A phenylalanine on a strand of the target, the bacterial molybdopterin synthase sulfur carrier subunit, lay among the residues covered by a 75-residue minibinder. Around it were further aromatic side chains, several charged ones and the target's C-terminal tail.

Target sequence: MSVHVKYFASLRETIGRSSDEISITGPATVEQIWQQTTSGMQRPERVLVAINQEYADFAQVVNDGDEVAFFPPVTGG

Starting binder sequence: SFVERVRARSMRLANAGRHDDAIDFARDNGLIHVARSASDFLRMLRGKGASPSDLKDFRTLLSILLRMAVREANQ

A model of the two together, with the target as the first chain:
Amino acid sequence: MSVHVKYFASLRETIGRSSDEISITGPATVEQIWQQTTSGMQRPERVLVAINQEYADFAQVVNDGDEVAFFPPVTGG
Amino acid sequence: SFVERVRARSMRLANAGRHDDAIDFARDNGLIHVARSASDFLRMLRGKGASPSDLKDFRTLLSILLRMAVREANQ
Repeated sequence: MSVHVKYFASLRETIGRSSDEISITGPATVEQIWQQTTSGMQRPERVLVAINQEYADFAQVVNDGDEVAFFPPVTGG
Repeated sequence: SFVERVRARSMRLANAGRHDDAIDFARDNGLIHVARSASDFLRMLRGKGASPSDLKDFRTLLSILLRMAVREANQ
């Protein structure tokens, strides 16, 4: 199974890269993907996620071929 | 709905490569926080020599933010 991970906005600088490609052997939650790609890095205060451009949550299951996007909250002020 | 029409038009502009126009249209029609977040990201990407892949990522983030705004408007 293959999942394409993207980091948007200020998260690119916090994480230090724009994307990851993850090979997984079975169903994984967004939380598990985050832990694997960031080596358990403590999440910045508020990180949002979308799966295939649809707003999602960290408990949601990610499927083969999904694009998972992490980004900070909309309000910057 | 109004917000959905704003989303559709902004995305049409962005998909045509008119990234600044897409941001301006969203801003001009009341989606201030969407426009600010998108503008900040585009500025960062351009500062690093925005590749075609970077610009695709810009359009992806813009789509996500606009869809969230539509979702909030429907609540």

All structures and binding changes described here came from computational prediction, and none was measured.

In the starting model, binder helix 3 placed F41 against target F8, A9 and R12, M44 against target E13, and H33 against the tail. From binder helix 4, L61, I64, L65 and M68 gathered around target F71. Binder D54 and D57 formed salt bridges with target R12, D57 also paired with target K6, and binder R67 paired with target E54. Each trial altered the template, meaning the best binder so far, and was compared with it.

Trial 1 combined F41Y and M68E, and the variant was predicted to bind far more weakly. Binder F41 had rested against target F8, A9 and R12, and binder M68 against target Y55 and F71. Both substitutions added polarity at largely nonpolar contacts, but the variant could not be placed reliably, and this trial could not separate their effects.

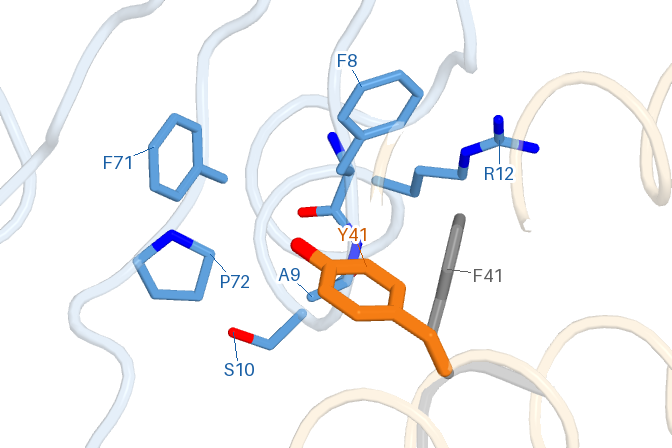
F41Y overlaid on the template's pose near target F8, A9, R12 and F71, with the old side chain gray, the new one orange and target residues blue. The close-ups each come from a single predicted structure, whose polar contacts are dashed; only those that persist from model to model count as bonds in the text.

Trial 2 made F41Y alone, which was also predicted to be severely damaging. No dependable binding position emerged. Tyrosine differs from phenylalanine only by a hydroxyl, so the space beside target F8, A9 and R12 may have lacked either room or a hydrogen-bond partner for that group.

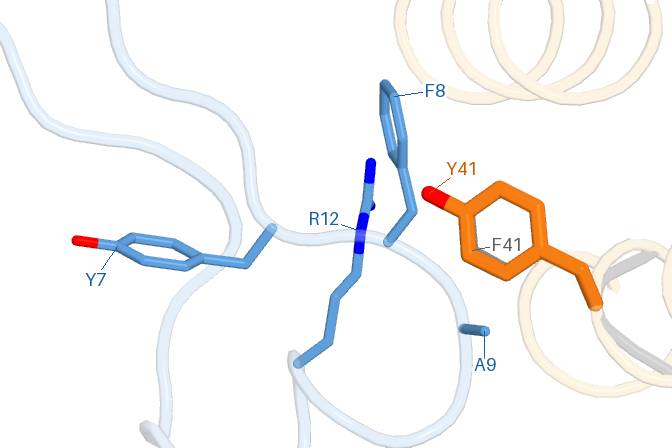
F41Y overlaid on the template's pose, beside target Y7, F8, A9 and R12.

With L45R, in trial 3, the binder was predicted to bind much worse. Binder L45 had only grazed target R12, and the variant's placement was too uncertain to yield contacts. A new positive charge there could have repelled target R12 or competed for the binder aspartates that held it.

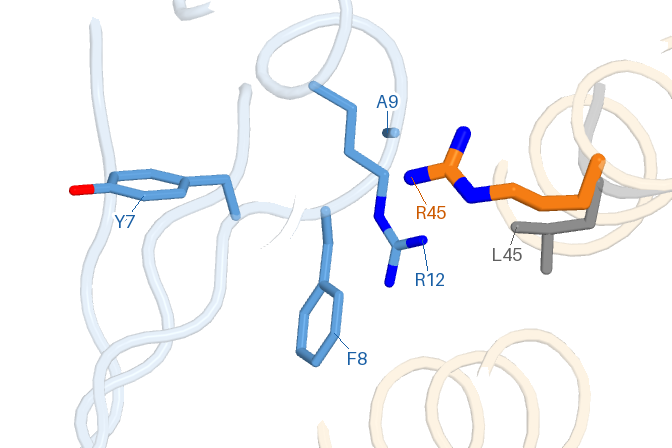
L45R overlaid on the template's pose, with target Y7, F8, A9 and R12.

Trial 4 introduced S63Q, and the design was predicted to bind more tightly. The serine on binder helix 4 had hydrogen-bonded to target Q53, whereas the glutamine only brushed it. One turn along, binder R67 now lay against target E54, its salt-bridge partner, so the benefit may have been indirect. S63Q was carried forward.

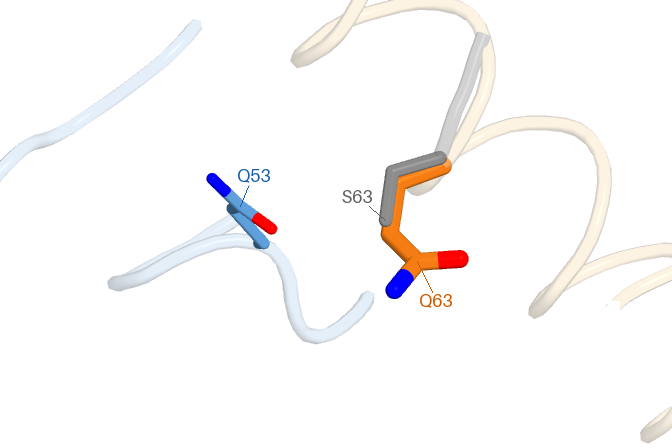
S63Q beside target Q53.

R7A, the substitution in trial 5, was predicted to be damaging. Neither side chain at this position on binder helix 1 made lasting contact with the target, although binder L65 lost its contact with target F71. An effect on the binder's own fold was possible, but the contacts did not establish a cause.

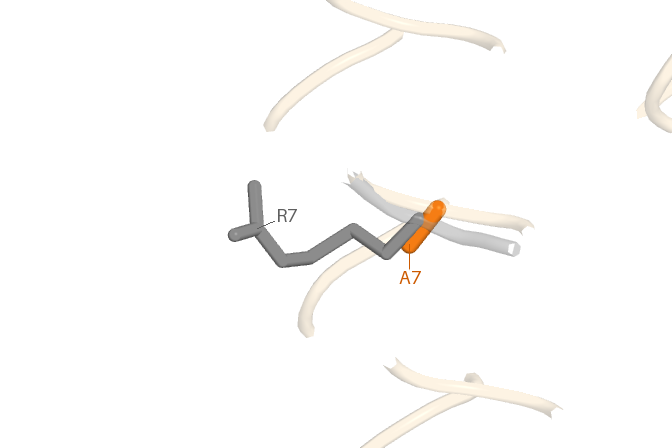
R7A, with no target residue near enough to draw.

In trial 6, L61H was predicted to be advantageous. Like the leucine before it, the histidine on binder helix 4 sat against target F8 and F71. Since the partners were unchanged, a plausible inference was that a flat ring fitted these phenylalanines better than a branched aliphatic chain. L61H joined S63Q in the template.

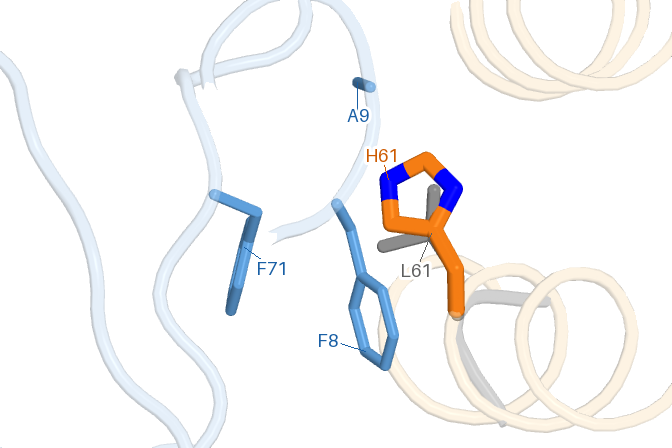
L61H with target F8, A9 and F71.

Trial 7 tested R43S, which was predicted to be tolerated, with binding about the same. Although position 43 belonged to binder helix 3, neither arginine nor serine engaged the target consistently, which probably explained why the lost charge mattered little. The template kept R43.

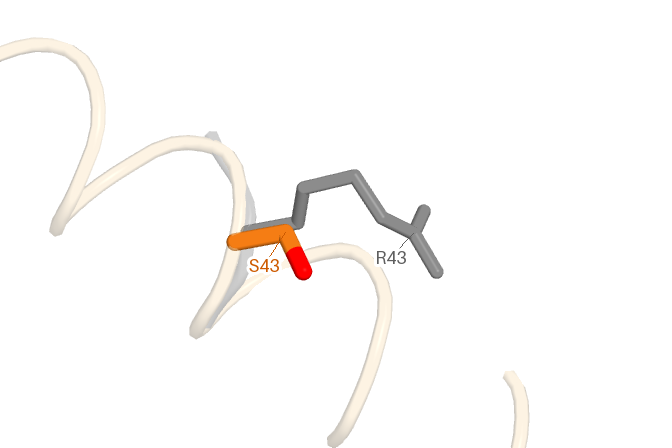
R43S, with no target residue close enough to be shown.

Trial 8 paired H33E with M44A and was predicted to give far weaker binding. In the template, binder H33 had touched V74 and G76 of the target's tail, while binder M44 had covered target A9, R12 and E13. The variant had no trustworthy docked arrangement. Alanine would remove most of the methionine's packing surface, and glutamate would bring a charge against uncharged side chains, so either or both could have been responsible.

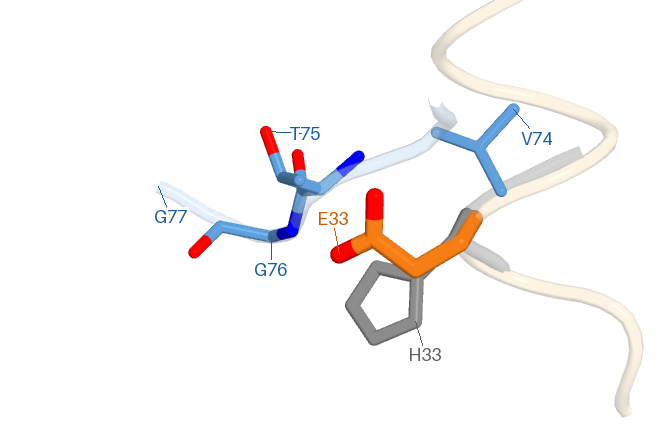
H33E overlaid on the template's pose, along target V74, T75, G76 and G77.

The F41I variant of trial 9 was predicted to bind far worse. Its position on the target was unreliable, leaving the isoleucine's contacts unknown. Because isoleucine is also nonpolar, hydrophobicity alone seemed insufficient beside target F8, A9 and R12. The shorter, beta-branched chain probably could not reproduce the ring's reach and flat face.

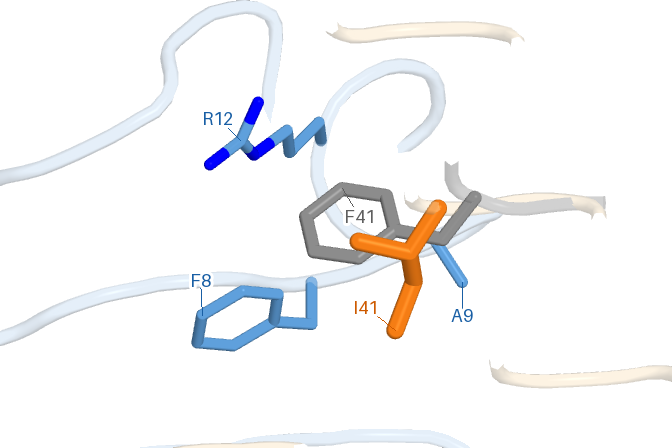
F41I with target F8, A9 and R12.

Trial 10 reversed a charge with R67E, a substitution predicted to be highly damaging. Binder R67 had hydrogen-bonded to the backbone of target Q53 and had both touched and formed a salt bridge with target E54. The glutamate contacted target Y55 instead, plausibly pushed away from E54 by their like charges.

The rest of the interface shifted too. Binder T60 exchanged target Q53 for F71, binder Q63 hydrogen-bonded to the target Q53 backbone, and binder I64 reached target L48. Meanwhile, binder H33 and M44 lost target V74 and E13, respectively.

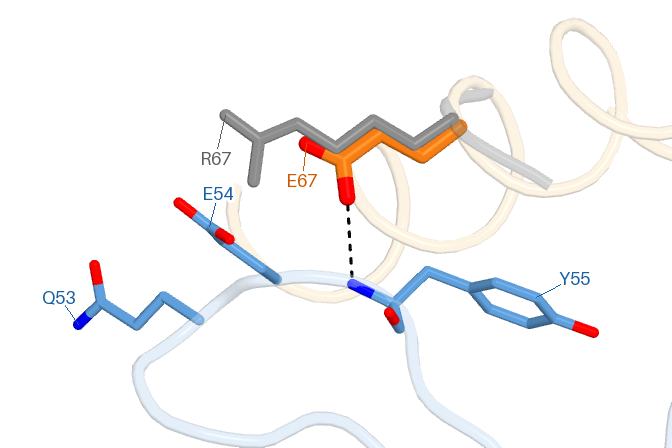
R67E near target Q53, E54 and Y55, with the template overlaid on the variant's pose.

D54W and D57I came together in trial 11, and the design was predicted to bind much more weakly. Both binder aspartates had paired with target R12, and D57 had also bridged to target K6 and leaned on target F8. No credible complex was obtained. Nonpolar replacements could not make those salt bridges, a likely cause, although the share of each substitution remained unknown.

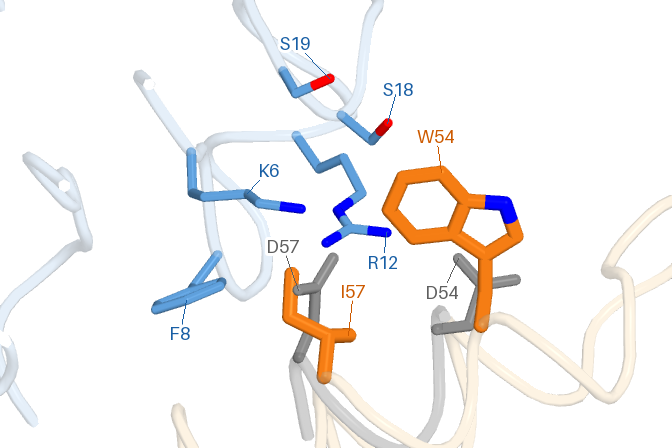
D54W and D57I overlaid on the template's pose, near target K6, F8 and R12.

In trial 12, F41M with D54A was predicted to bind far worse. The pair removed the binder's ring beside target F8, A9 and R12 together with a salt bridge to that same arginine, and the binding geometry became uncertain. Loosening both packing and charge pairing around target R12 may have been too much, but neither change was isolated here.

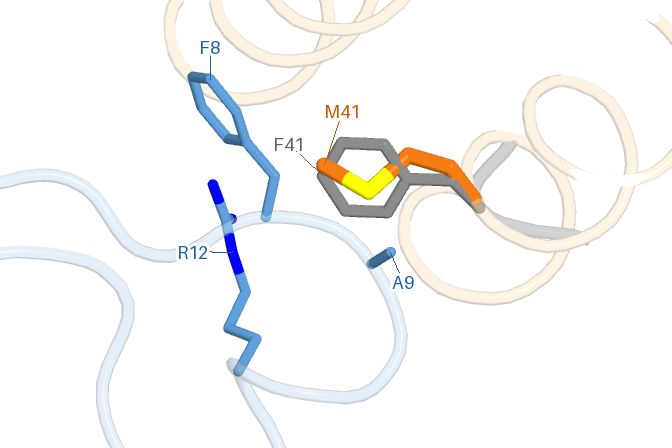
F41M overlaid on the template's pose, next to target F8, A9 and R12.

Trial 13 combined H61Y and M68H, and this variant was predicted to bind better. Binder Y61 kept target F8 and F71 and extended to A9. Binder H68 kept target Y55 but gave up the methionine's contact with F71. Elsewhere, binder K48 gained a salt bridge with target E13 and binder I64 gained target F8 and Y55, while binder H33 lost target V74 and binder L65 lost target F71.

The larger ring at binder position 61 may have filled the aromatic patch more completely, though neither substitution could be credited alone. Both entered the template.

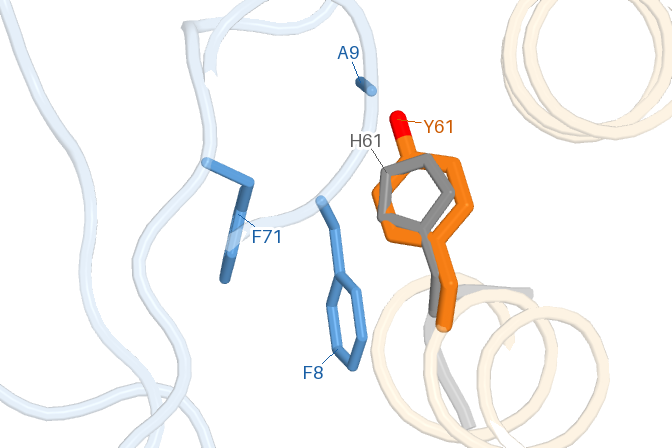
H61Y with target F8, A9 and F71.

H68Y, in trial 14, was predicted to weaken binding. The new tyrosine met target Y55 just as the histidine had, so the local contacts offered no explanation. The salt bridge from binder K48 to target E13 disappeared, perhaps because the bulkier ring changed how the binder sat. H68 stayed.

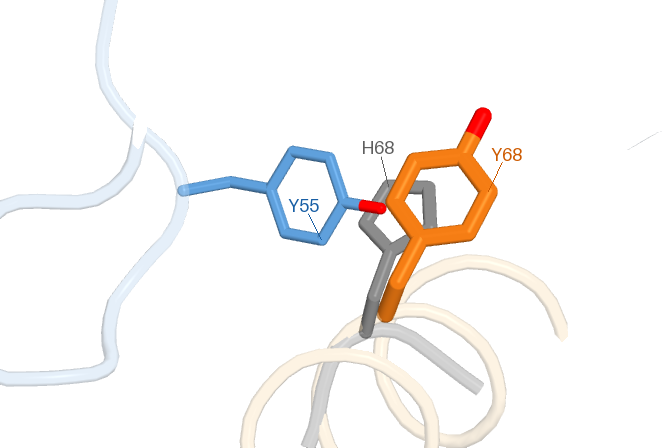
H68Y beside target Y55.

Trial 15 made F41M on its own, and the binder was predicted to bind more weakly. Methionine retained target F8 and A9 but lost R12, while binder M44 picked up target A9. A flexible nonpolar chain apparently replaced the ring only in part. The predicted loss was smaller than in trial 12, but the template had changed in between, so the difference could not be assigned to D54A alone.

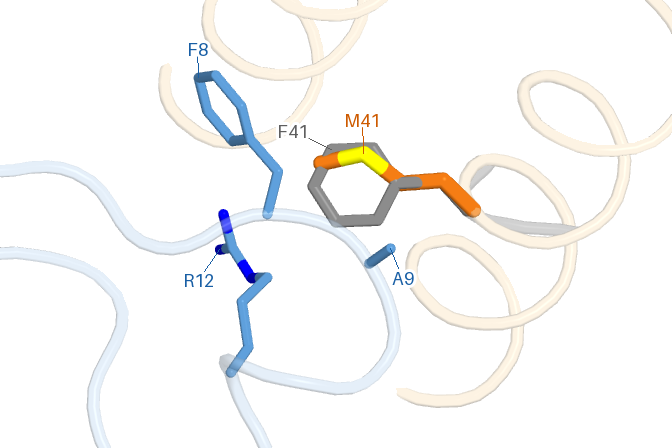
F41M with target F8, A9 and R12.

For trial 16, R36E and S37K were made together and were predicted to be damaging. Binder R36 had lightly touched target G77, whereas the glutamate had no persistent partner. Binder K37 preserved the serine's contact with target V74 and added a hydrogen bond to its backbone, and binder M44 gained target A9. These contacts did not explain the outcome, although an acidic side chain near the target's terminal carboxylate might have been unfavorable. Neither substitution was kept.

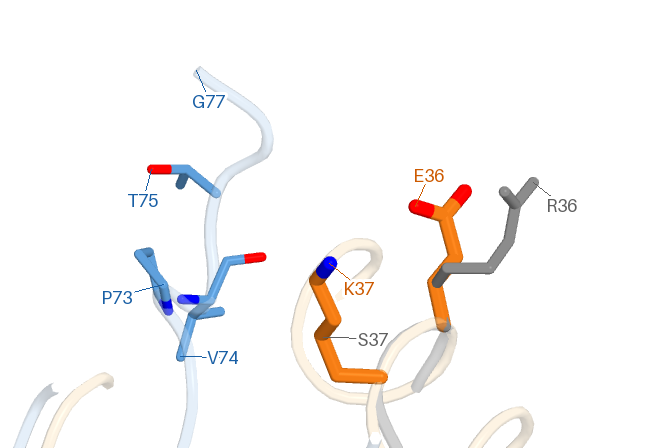
R36E and S37K near target P73, V74, T75 and G77.

The best design overall was that of trial 13, which differed from the start by L61Y, S63Q and M68H. It was predicted to bind far more tightly than the starting binder, and its interface was modelled with confidence.

Final binder sequence: SFVERVRARSMRLANAGRHDDAIDFARDNGLIHVARSASDFLRMLRGKGASPSDLKDFRTYLQILLRHAVREANQ

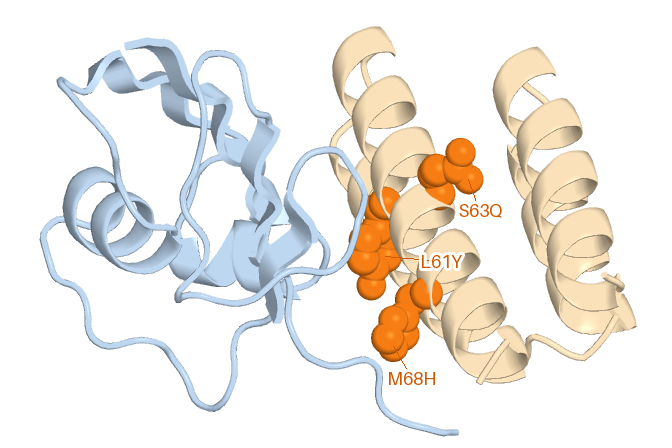
The whole final complex, with the target pale blue, the binder pale orange and the side chains of L61Y, S63Q and M68H as orange spheres.

Taken together, the predictions favored a binder that covered the target's aromatic patch with well-fitted rings. At binder position 41, phenylalanine against target F8, A9 and R12 outperformed tyrosine, isoleucine and methionine. Binder position 61 favored a ring over leucine against target F8 and F71, and the best combination was Y61 with H68, which lay on target Y55. Between them, nonpolar binder I64 spanned the patch, and glutamine was preferred to serine at binder position 63.

Around that core, the predictions favored complementary charges: acidic binder residues at 54 and 57 facing the target's K6 and R12 patch, and binder R67 facing target E54. Binder K48 paired with target E13 in the best model but was never varied, and binder H33 and M44 were supported only as a pair. The changes to avoid were like charges beside target R12 or E54, nonpolar replacement of the binder's aspartate pair, tyrosine at binder position 68, and R36E with S37K near the tail. Binder R7 was also worth keeping, despite lying outside the modelled interface.